A protein surface that mixes charged and nonpolar groups poses a double problem: a binder must cover the nonpolar side chains while offering partners to the polar groups it takes away from water. The site considered here, on a CGA synthase-related protein from Streptomyces, sets an arginine-rich helix beside leucines, a proline and exposed backbone.

The target sequence is: METRLSSVQAGLTVLAAALPDDPESQTVLGWICAHLTEVELLPGQEPGSTGAQSPDAPARVAVICDDTALAEHTERAGTAVVFVSSTGVPPTNGWPAARIRSMHRPGWLPGERHQGVHQAGTVAPPRAVRARNGRGALIRLAVPEAADPADSTRLLRTAQDALAEAADCPVFAVHLYGPGSARATGTVTALLPGATVYQDRDPAAERALSEASLLVSSPALTSVTLAQTARIPLALLPPLGAHQQRAAAVLDSAGAPLAVLGGDHARRTDEAEALRRALDAPDELAHWADAAQQAAGDDRRGAQRIARKVRQLLLAPM

The starting minibinder, 64 residues long, is: RFLDSDDKFDGGSEADYEREIEIHKEAVRLLNEIAKEVAKFASSREEFERIMEDVRRVLLKVFE

The predicted pose of the binder on its target:
């Protein structure tokens, strides 16, 4: 027996998309979508993409992180858009047309709250991972599409050299993510042959935090949340590209207690001292973030709050 | 209303908030199951959408 409507066209769907060259956008989107298990998620548009969605049956609701052009287009096509800024600030070129505008803004960020938008607070991972038996450093390396392979080599050597001088914190795992991450795999295997390599959105990468003494990460607001949850220190790698440069600046202005590696004028001994201080006070970052979030009324339920907005739009009659 | 601009409930506890989230999740699951069954007999996209709007209105009455 055949129906008049295809099974793809019949179910409730949500379009879920993030800015392609921004791993932070993709991380925030993924943590939100983990709370939307009851619907079918359709991926974002790519140029020339066939898409999973027919023009005859557009998604009723979309959740779109940081991609303002896609959000504008999608809203004009008749889909109710929940737009999310992952950066804690308004989009550079202004808010797009969207049914709901929401901001991932952890309570430890300085400055005034933005009026007229949904303040979601901290978007947190769906399953909290606490470090229990730290065996070394987990490197979280975000690789943009345009990254030179030599940049990945330089960053990994920077981390390796600093950790070797600080002592007693070998790299046991590397999480590579972002559109350029596949090209960096050979470099990781060559420089860190004993480390486990996790790719992209492999959930085992976050679970590896249970064995970490230290998170070494490309600059990202979500890395503060991961280190806070695991109750371990955080060290920042040099930024690759503009998105990471902005994240590094935001973290610096917030005064987050973390180590910074690979500074222009920093000597290797200064970096090792910063790592030793972080390792000697492993709860310092988490206590700092906890206190700031409590003061701001941030309960770390940002992902659930945004998912609730999506569900409200799915249930609303036209 | 389902389109609440604030995330607060008047005088509600954290348990009441968690319960509302679970109720809305169940409503979306139910709506999705109904959509799949309606698709089996609807003769057009227009008829399907019309029926589903009525289903939404009934579901909202149940939740007040």
């Amino acid at each position: 027996m055949e129906t008049r409507l295809s099974s793809v066209q019949a179910g409730l769907t949500v379009l879920a998309a993030a800015l392609p060259d921004d791993p932070e956008s993709q991380t925030v989107l993924g943590w939100i979508c983990a709370h939307l298990t009851e619907v079918e998620l359709l991926p974002g548009q790519e140029p020339g993409s066939t898409g999973a969605q027919s023009p005859d049956a557009p998604a009723r609701v979309a959740v779109i992180c940081d991609d303002t052009a896609l959000a504008e287009h999608t809203e004009r096509a008749g889909t109710a858009v929940v737009f999310v800024s992952s950066t804690g600030v308004p989009p550079t070129n202004g808010w797009p047309a969207a049914r709901i505008r929401s901001m991932h803004r952890p309570g430890w960020l300085p400055g005034e709250r933005h009026q007229g938008v949904h303040q979601a607070g901290t978007v947190a991972p769906p399953r909290a991972v606490r470090a229990r038996n730290g065996r070394g450093a987990l490197i979280r390396l975000a690789v943009p599409e345009a990254a030179d392979p030599a940049d990945s080599t330089r960053l990994l050597r920077t981390a390796q050299d600093a950790l070797a001088e600080a002592a007693d914190c070998p790299v046991f795992a590397v999480h590579l993510y972002g559109p350029g991450s596949a090209r960096a795999t050979g470099t990781v295997t060559a420089l860190l042959p004993g480390a486990t390599v996790y790719q992209d959105r492999d959930p085992a990468a976050e679970r590896a935090l249970s064995e970490a003494s230290l998170l070494v990460s490309s600059p990202a607001l979500t890395s503060v949340t991961l280190a806070q949850t695991a109750r371990i220190p955080l060290a920042l790698l040099p930024p690759l590209g503009a998105h990471q440069q902005r994240a590094a600046a935001v973290l610096d202005s917030a005064g987050a207690p973390l180590a910074v590696l690979g500074g222009d004028h920093a000597r290797r001994t200064d970096e090792a001292e910063a790592l030793r201080r972080a390792l000697d006070a492993p709860d310092e970052l988490a206590h700092w973030a906890d206190a700031a979030q409590q003061a701001a009324g941030d309960d770390r339920r940002g992902a659930q709050r945004i998912a609730r907005k999506v569900r409200q739009l799915l249930l609303a009659p036209m | 209303r389902f389109l609440d601009s604030d995330d607060k409930f008047d005088g509600g506890s954290e348990a009441d908030y968690e319960r509302e989230i679970e109720i809305h999740k169940e409503a979306v699951r139910l709506l999705n199951e109904i959509a799949k069954e309606v698709a089996k007999f609807a003769s057009s996209r227009e008829e399907f959408e019309r029926i589903m709007e009525d289903v939404r209105r009934v579901l909202l009455k149940v939740f007040e």

All structures and binding effects described here are computed predictions, not measurements. Each design is made from, and compared with, the best one so far, called the reference.

The first replacement, S44A, is predicted to weaken binding greatly. S44 lies in the loop between the binder's two helices and only grazes target L5, yet the alanine variant cannot be placed reliably on the target. The contacts do not explain this; the serine hydroxyl may help stabilize the start of the second helix.

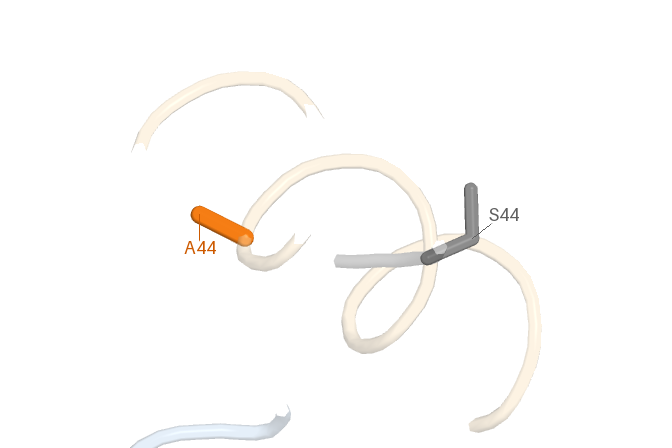
S44A is laid onto the starting pose, with the old side chain gray and the new one orange; target residues, blue elsewhere, are too distant to appear. Throughout, dashed lines are the polar contacts of just the one model drawn; the discussion ignores those that don't recur across predictions.

H24Q, in the first helix, is predicted to strengthen binding greatly. The histidine merely brushes target R311 and L315, whereas glutamine rests against target R308 and R311, hydrogen-bonding to the backbone of R308 and to R311. Its flexible, neutral amide can both donate and accept hydrogen bonds, and probably reaches partners that the ring cannot. Although binder R45 loses its packing against target L5, this design becomes the reference.

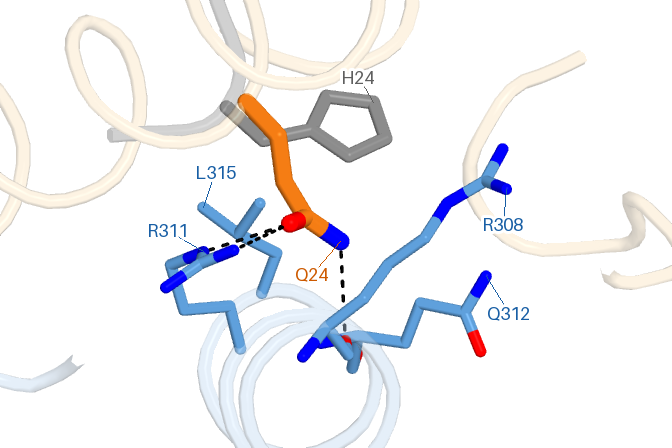
H24Q is shown with target R308, R311, Q312 and L315.

With E18D, predicted binding is essentially unchanged. Either acid forms a salt bridge from the first helix to target R301, whose long side chain can presumably accommodate the shorter reach. Elsewhere, binder R45 gains contact with target D56, and binder E49 loses its salt bridge to target R60. The reference keeps E18.

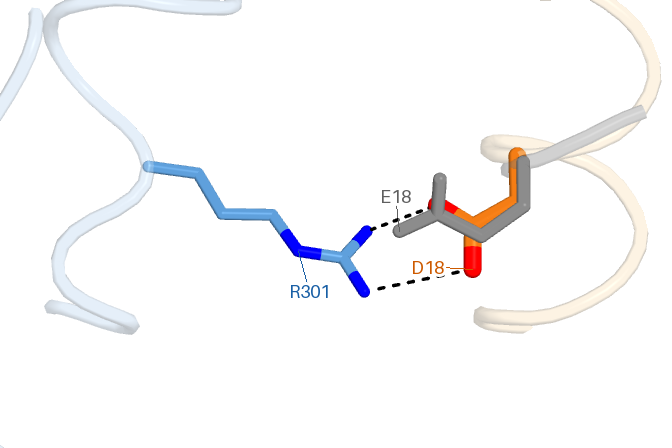
E18D is shown beside target R301.

When V28G, F48Y and E49W are combined, the modelled interaction gets much weaker. In the reference, V28 lies against target E38, R311 and L315, while in the second helix F48 touches target L5 and E49 pairs with target R60. The variant has no dependable bound arrangement. Glycine removes packing surface and tends to destabilize helices, a plausible cause, but the three effects cannot be separated.

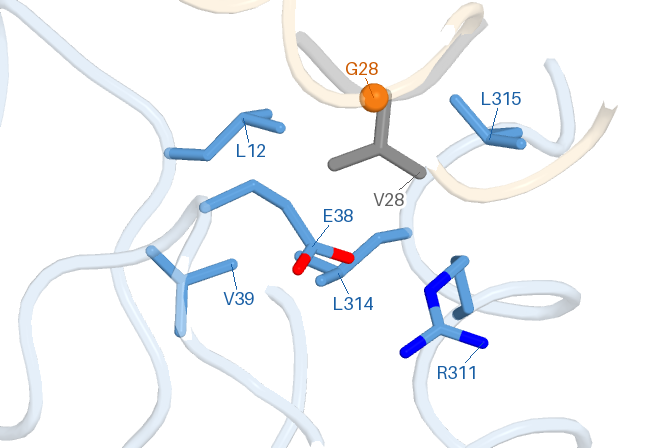
V28G is shown among target L12, E38, R311 and L315.

A design carrying K25D, N32M and E49Q is predicted to bind much more weakly. In the first helix, D25 turns a like-charge approach to target R311 into a salt bridge. However, M32 trades hydrogen bonds to the backbone of target L12 and E38 for nonpolar contact alone, with target L12 and V39, and Q49 gives up the pairing with target R60. An attractive new charge pair evidently does not ensure a net gain.

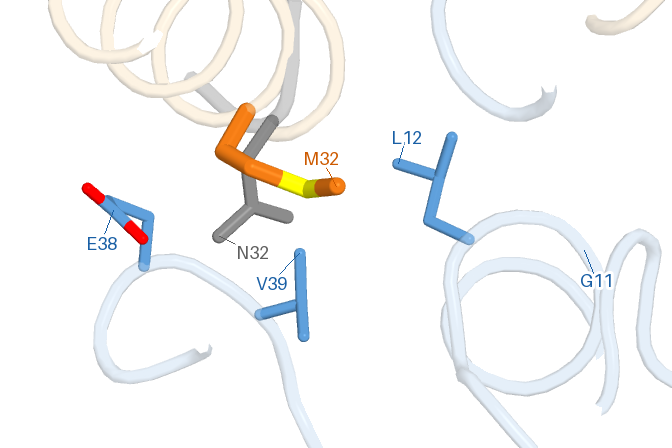
N32M is shown with target G11, L12, E38 and V39.

E53N, in the second helix, leaves predicted binding about the same. Asparagine substitutes a hydrogen bond for the salt bridge to target R60, still lies against target P317 and M318, and retains the hydrogen bond to the M318 backbone. The charge thus seems dispensable when these contacts survive. The reference keeps E53.

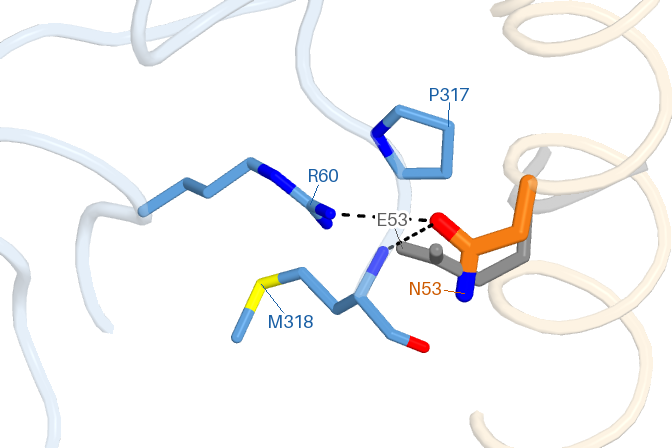
E53N is shown with target R60, P317 and M318.

Together, E14S, A35E and R57V make little difference to the modelled interaction. S14 hydrogen-bonds to target R301 in place of a salt bridge. Where A35 only skims target A10, E35 reaches target G11 and L12 and bonds to the L12 backbone. V57 touches target P317, as the arginine does. Gains and losses may cancel, and none of these replacements is retained.

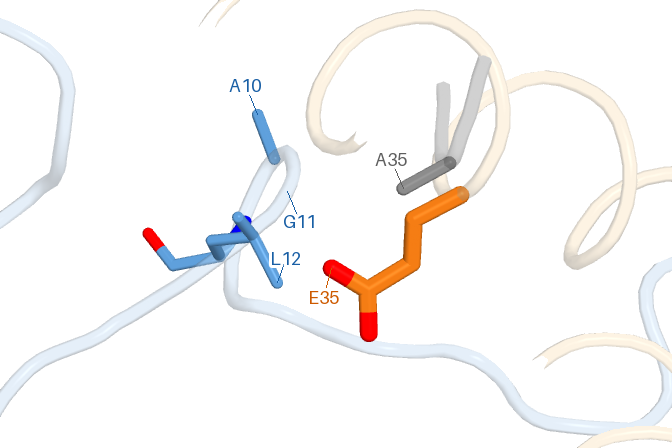
A35E is shown beside target A10, G11 and L12.

The combination of D7A, L31M and R45V is predicted to weaken binding sharply. Loop residue 7 loses contact with target R305, residue 31 exchanges target L12 for L314 while keeping L315, and V45 settles against target V8 in place of the arginine's glancing contacts. The binder shifts, and its N32 disengages from target L12. This wider rearrangement may matter more than any single contact.

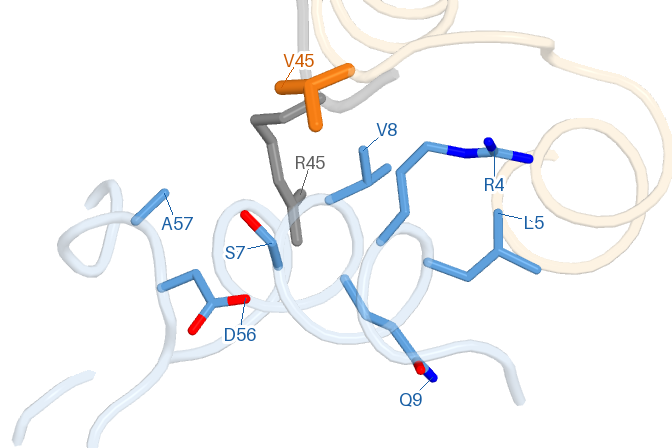
R45V is shown with target L5, V8, Q9, D56 and A57.

N32S is predicted to bind about as tightly as the reference. Serine still touches target L12 but lacks asparagine's hydrogen bonds to the target backbone, while binder R45 gains one to the backbone of target Q9. Losing the N32 bonds is therefore probably not enough to explain the earlier design containing N32M. The reference retains asparagine.

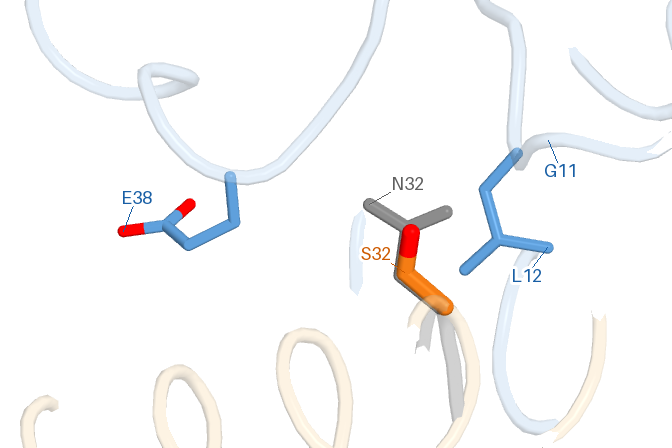
N32S is shown with target G11, L12 and E38.

With R56Y, the modelled interaction gets far weaker. Despite lying near the like charge of target R60, this second-helix arginine fits against target L315 and P317 and hydrogen-bonds to the L314 backbone. Tyrosine engages only R60, and binder E53 also loses its packing against target P317 and M318. The rigid ring apparently cannot follow the arginine's path.

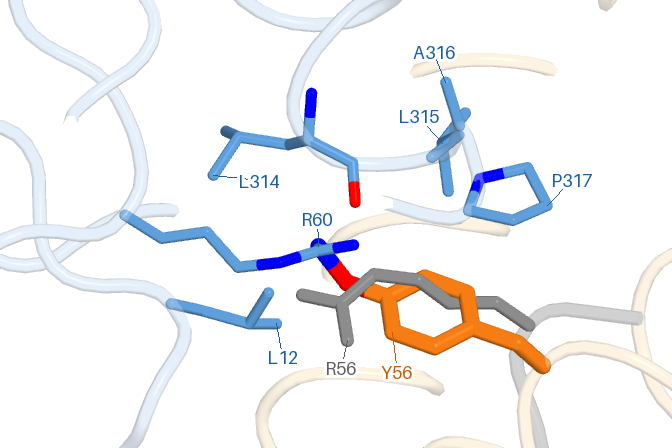
R56Y is shown among target R60, L314, L315 and P317.

Introducing E18L, R29K and R56Q is predicted to weaken binding substantially. L18 forfeits the salt bridge to target R301, and K29 the one to target E38. Q56 hydrogen-bonds to target R60 and to the backbone of L314 and A316, but lacks the arginine's packing. That loss echoes R56Y, although the missing salt bridges could also be responsible.

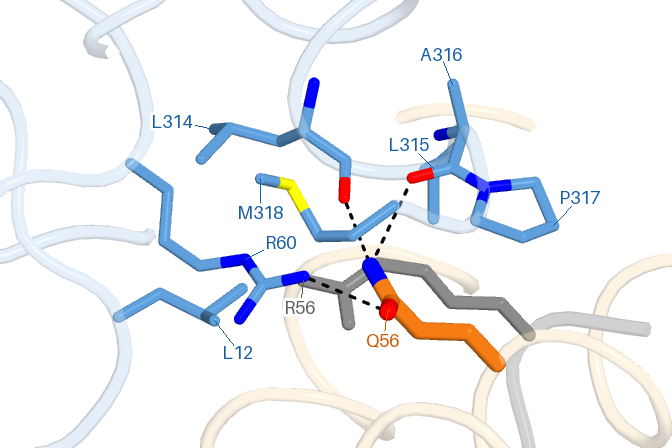
R56Q is shown with target R60, L314, A316 and P317.

For E14P, K25R and E53N together, predicted binding hardly changes. P14 loses contact with target R301, whereas R25, still near target R311, adds a salt bridge to target E38 and a hydrogen bond to target T37. N53 behaves as before. The new contacts may offset the loss, and the reference stands.

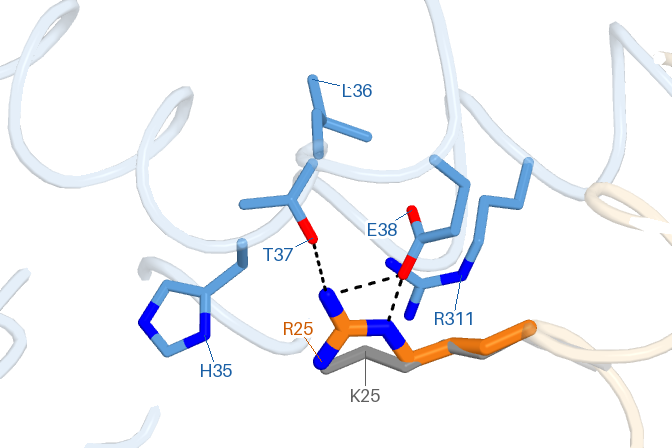
K25R is shown with target T37, E38 and R311.

The design with D7E, V28S and L60E is predicted to bind far more weakly. E7 loses contact with target R305 despite keeping its charge. S28 touches target E38 but no longer R311 or L315, and E60 puts a carboxylate in place of leucine against target P317. Polar groups probably cover these nonpolar surfaces poorly, though no replacement is tested alone.

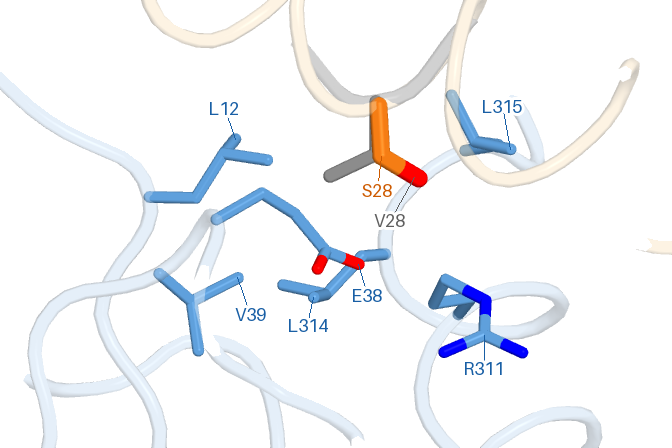
V28S is shown among target L12, E38, R311 and L315.

The design with F2L, D4S and F48Y is predicted to bind more tightly. In the binder's N-terminal loop, F2 and D4 have no persistent target contacts, but L2 rests on target L315 and the backbone of S4 hydrogen-bonds to target R308 and Q312. Y48 touches target L5, as phenylalanine does. The new contacts suggest a better-seated loop, although the gain belongs to the group as a whole. This design becomes the reference.

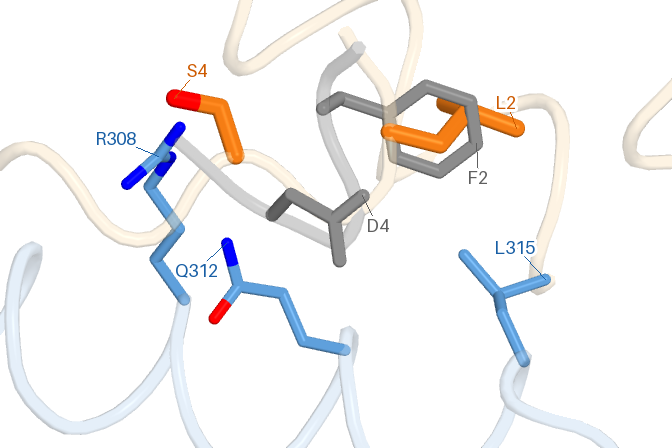
F2L and D4S are shown with target R308, Q312 and L315.

The best design overall thus carries F2L, D4S, H24Q and F48Y, and is predicted to bind much more tightly than the starting protein, with a confidently modelled interface.

Its sequence is: RLLSSDDKFDGGSEADYEREIEIQKEAVRLLNEIAKEVAKFASSREEYERIMEDVRRVLLKVFE

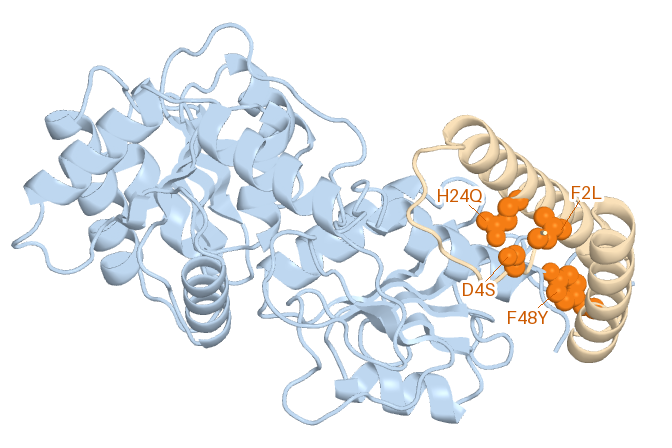
The final complex shows the target in pale blue and the binder in pale orange, with replaced side chains as orange spheres.

The predictions favor a binder that meets the target's arginine-rich helix with both hydrogen bonds and close packing. Glutamine at binder position 24, against target R308 and R311, has the clearest support. Leucine at 2 and serine at 4 are favored in combination with tyrosine at 48. Acids at binder positions 7, 14 and 18 pair with target R305 and R301, although 14 appears tolerant and 18 accepts either acid. Binder positions 32 and 53 accommodate small, neutral polar side chains.

Around target L315 and P317, the predictions favor aliphatic residues at binder positions 28, 31 and 60, judging from combined replacements, and an arginine at 56 that both packs and reaches the target backbone. They argue against tyrosine at 56, against alanine in place of the binder's loop serine at 44 and, less directly, against giving up nonpolar packing for polar contacts.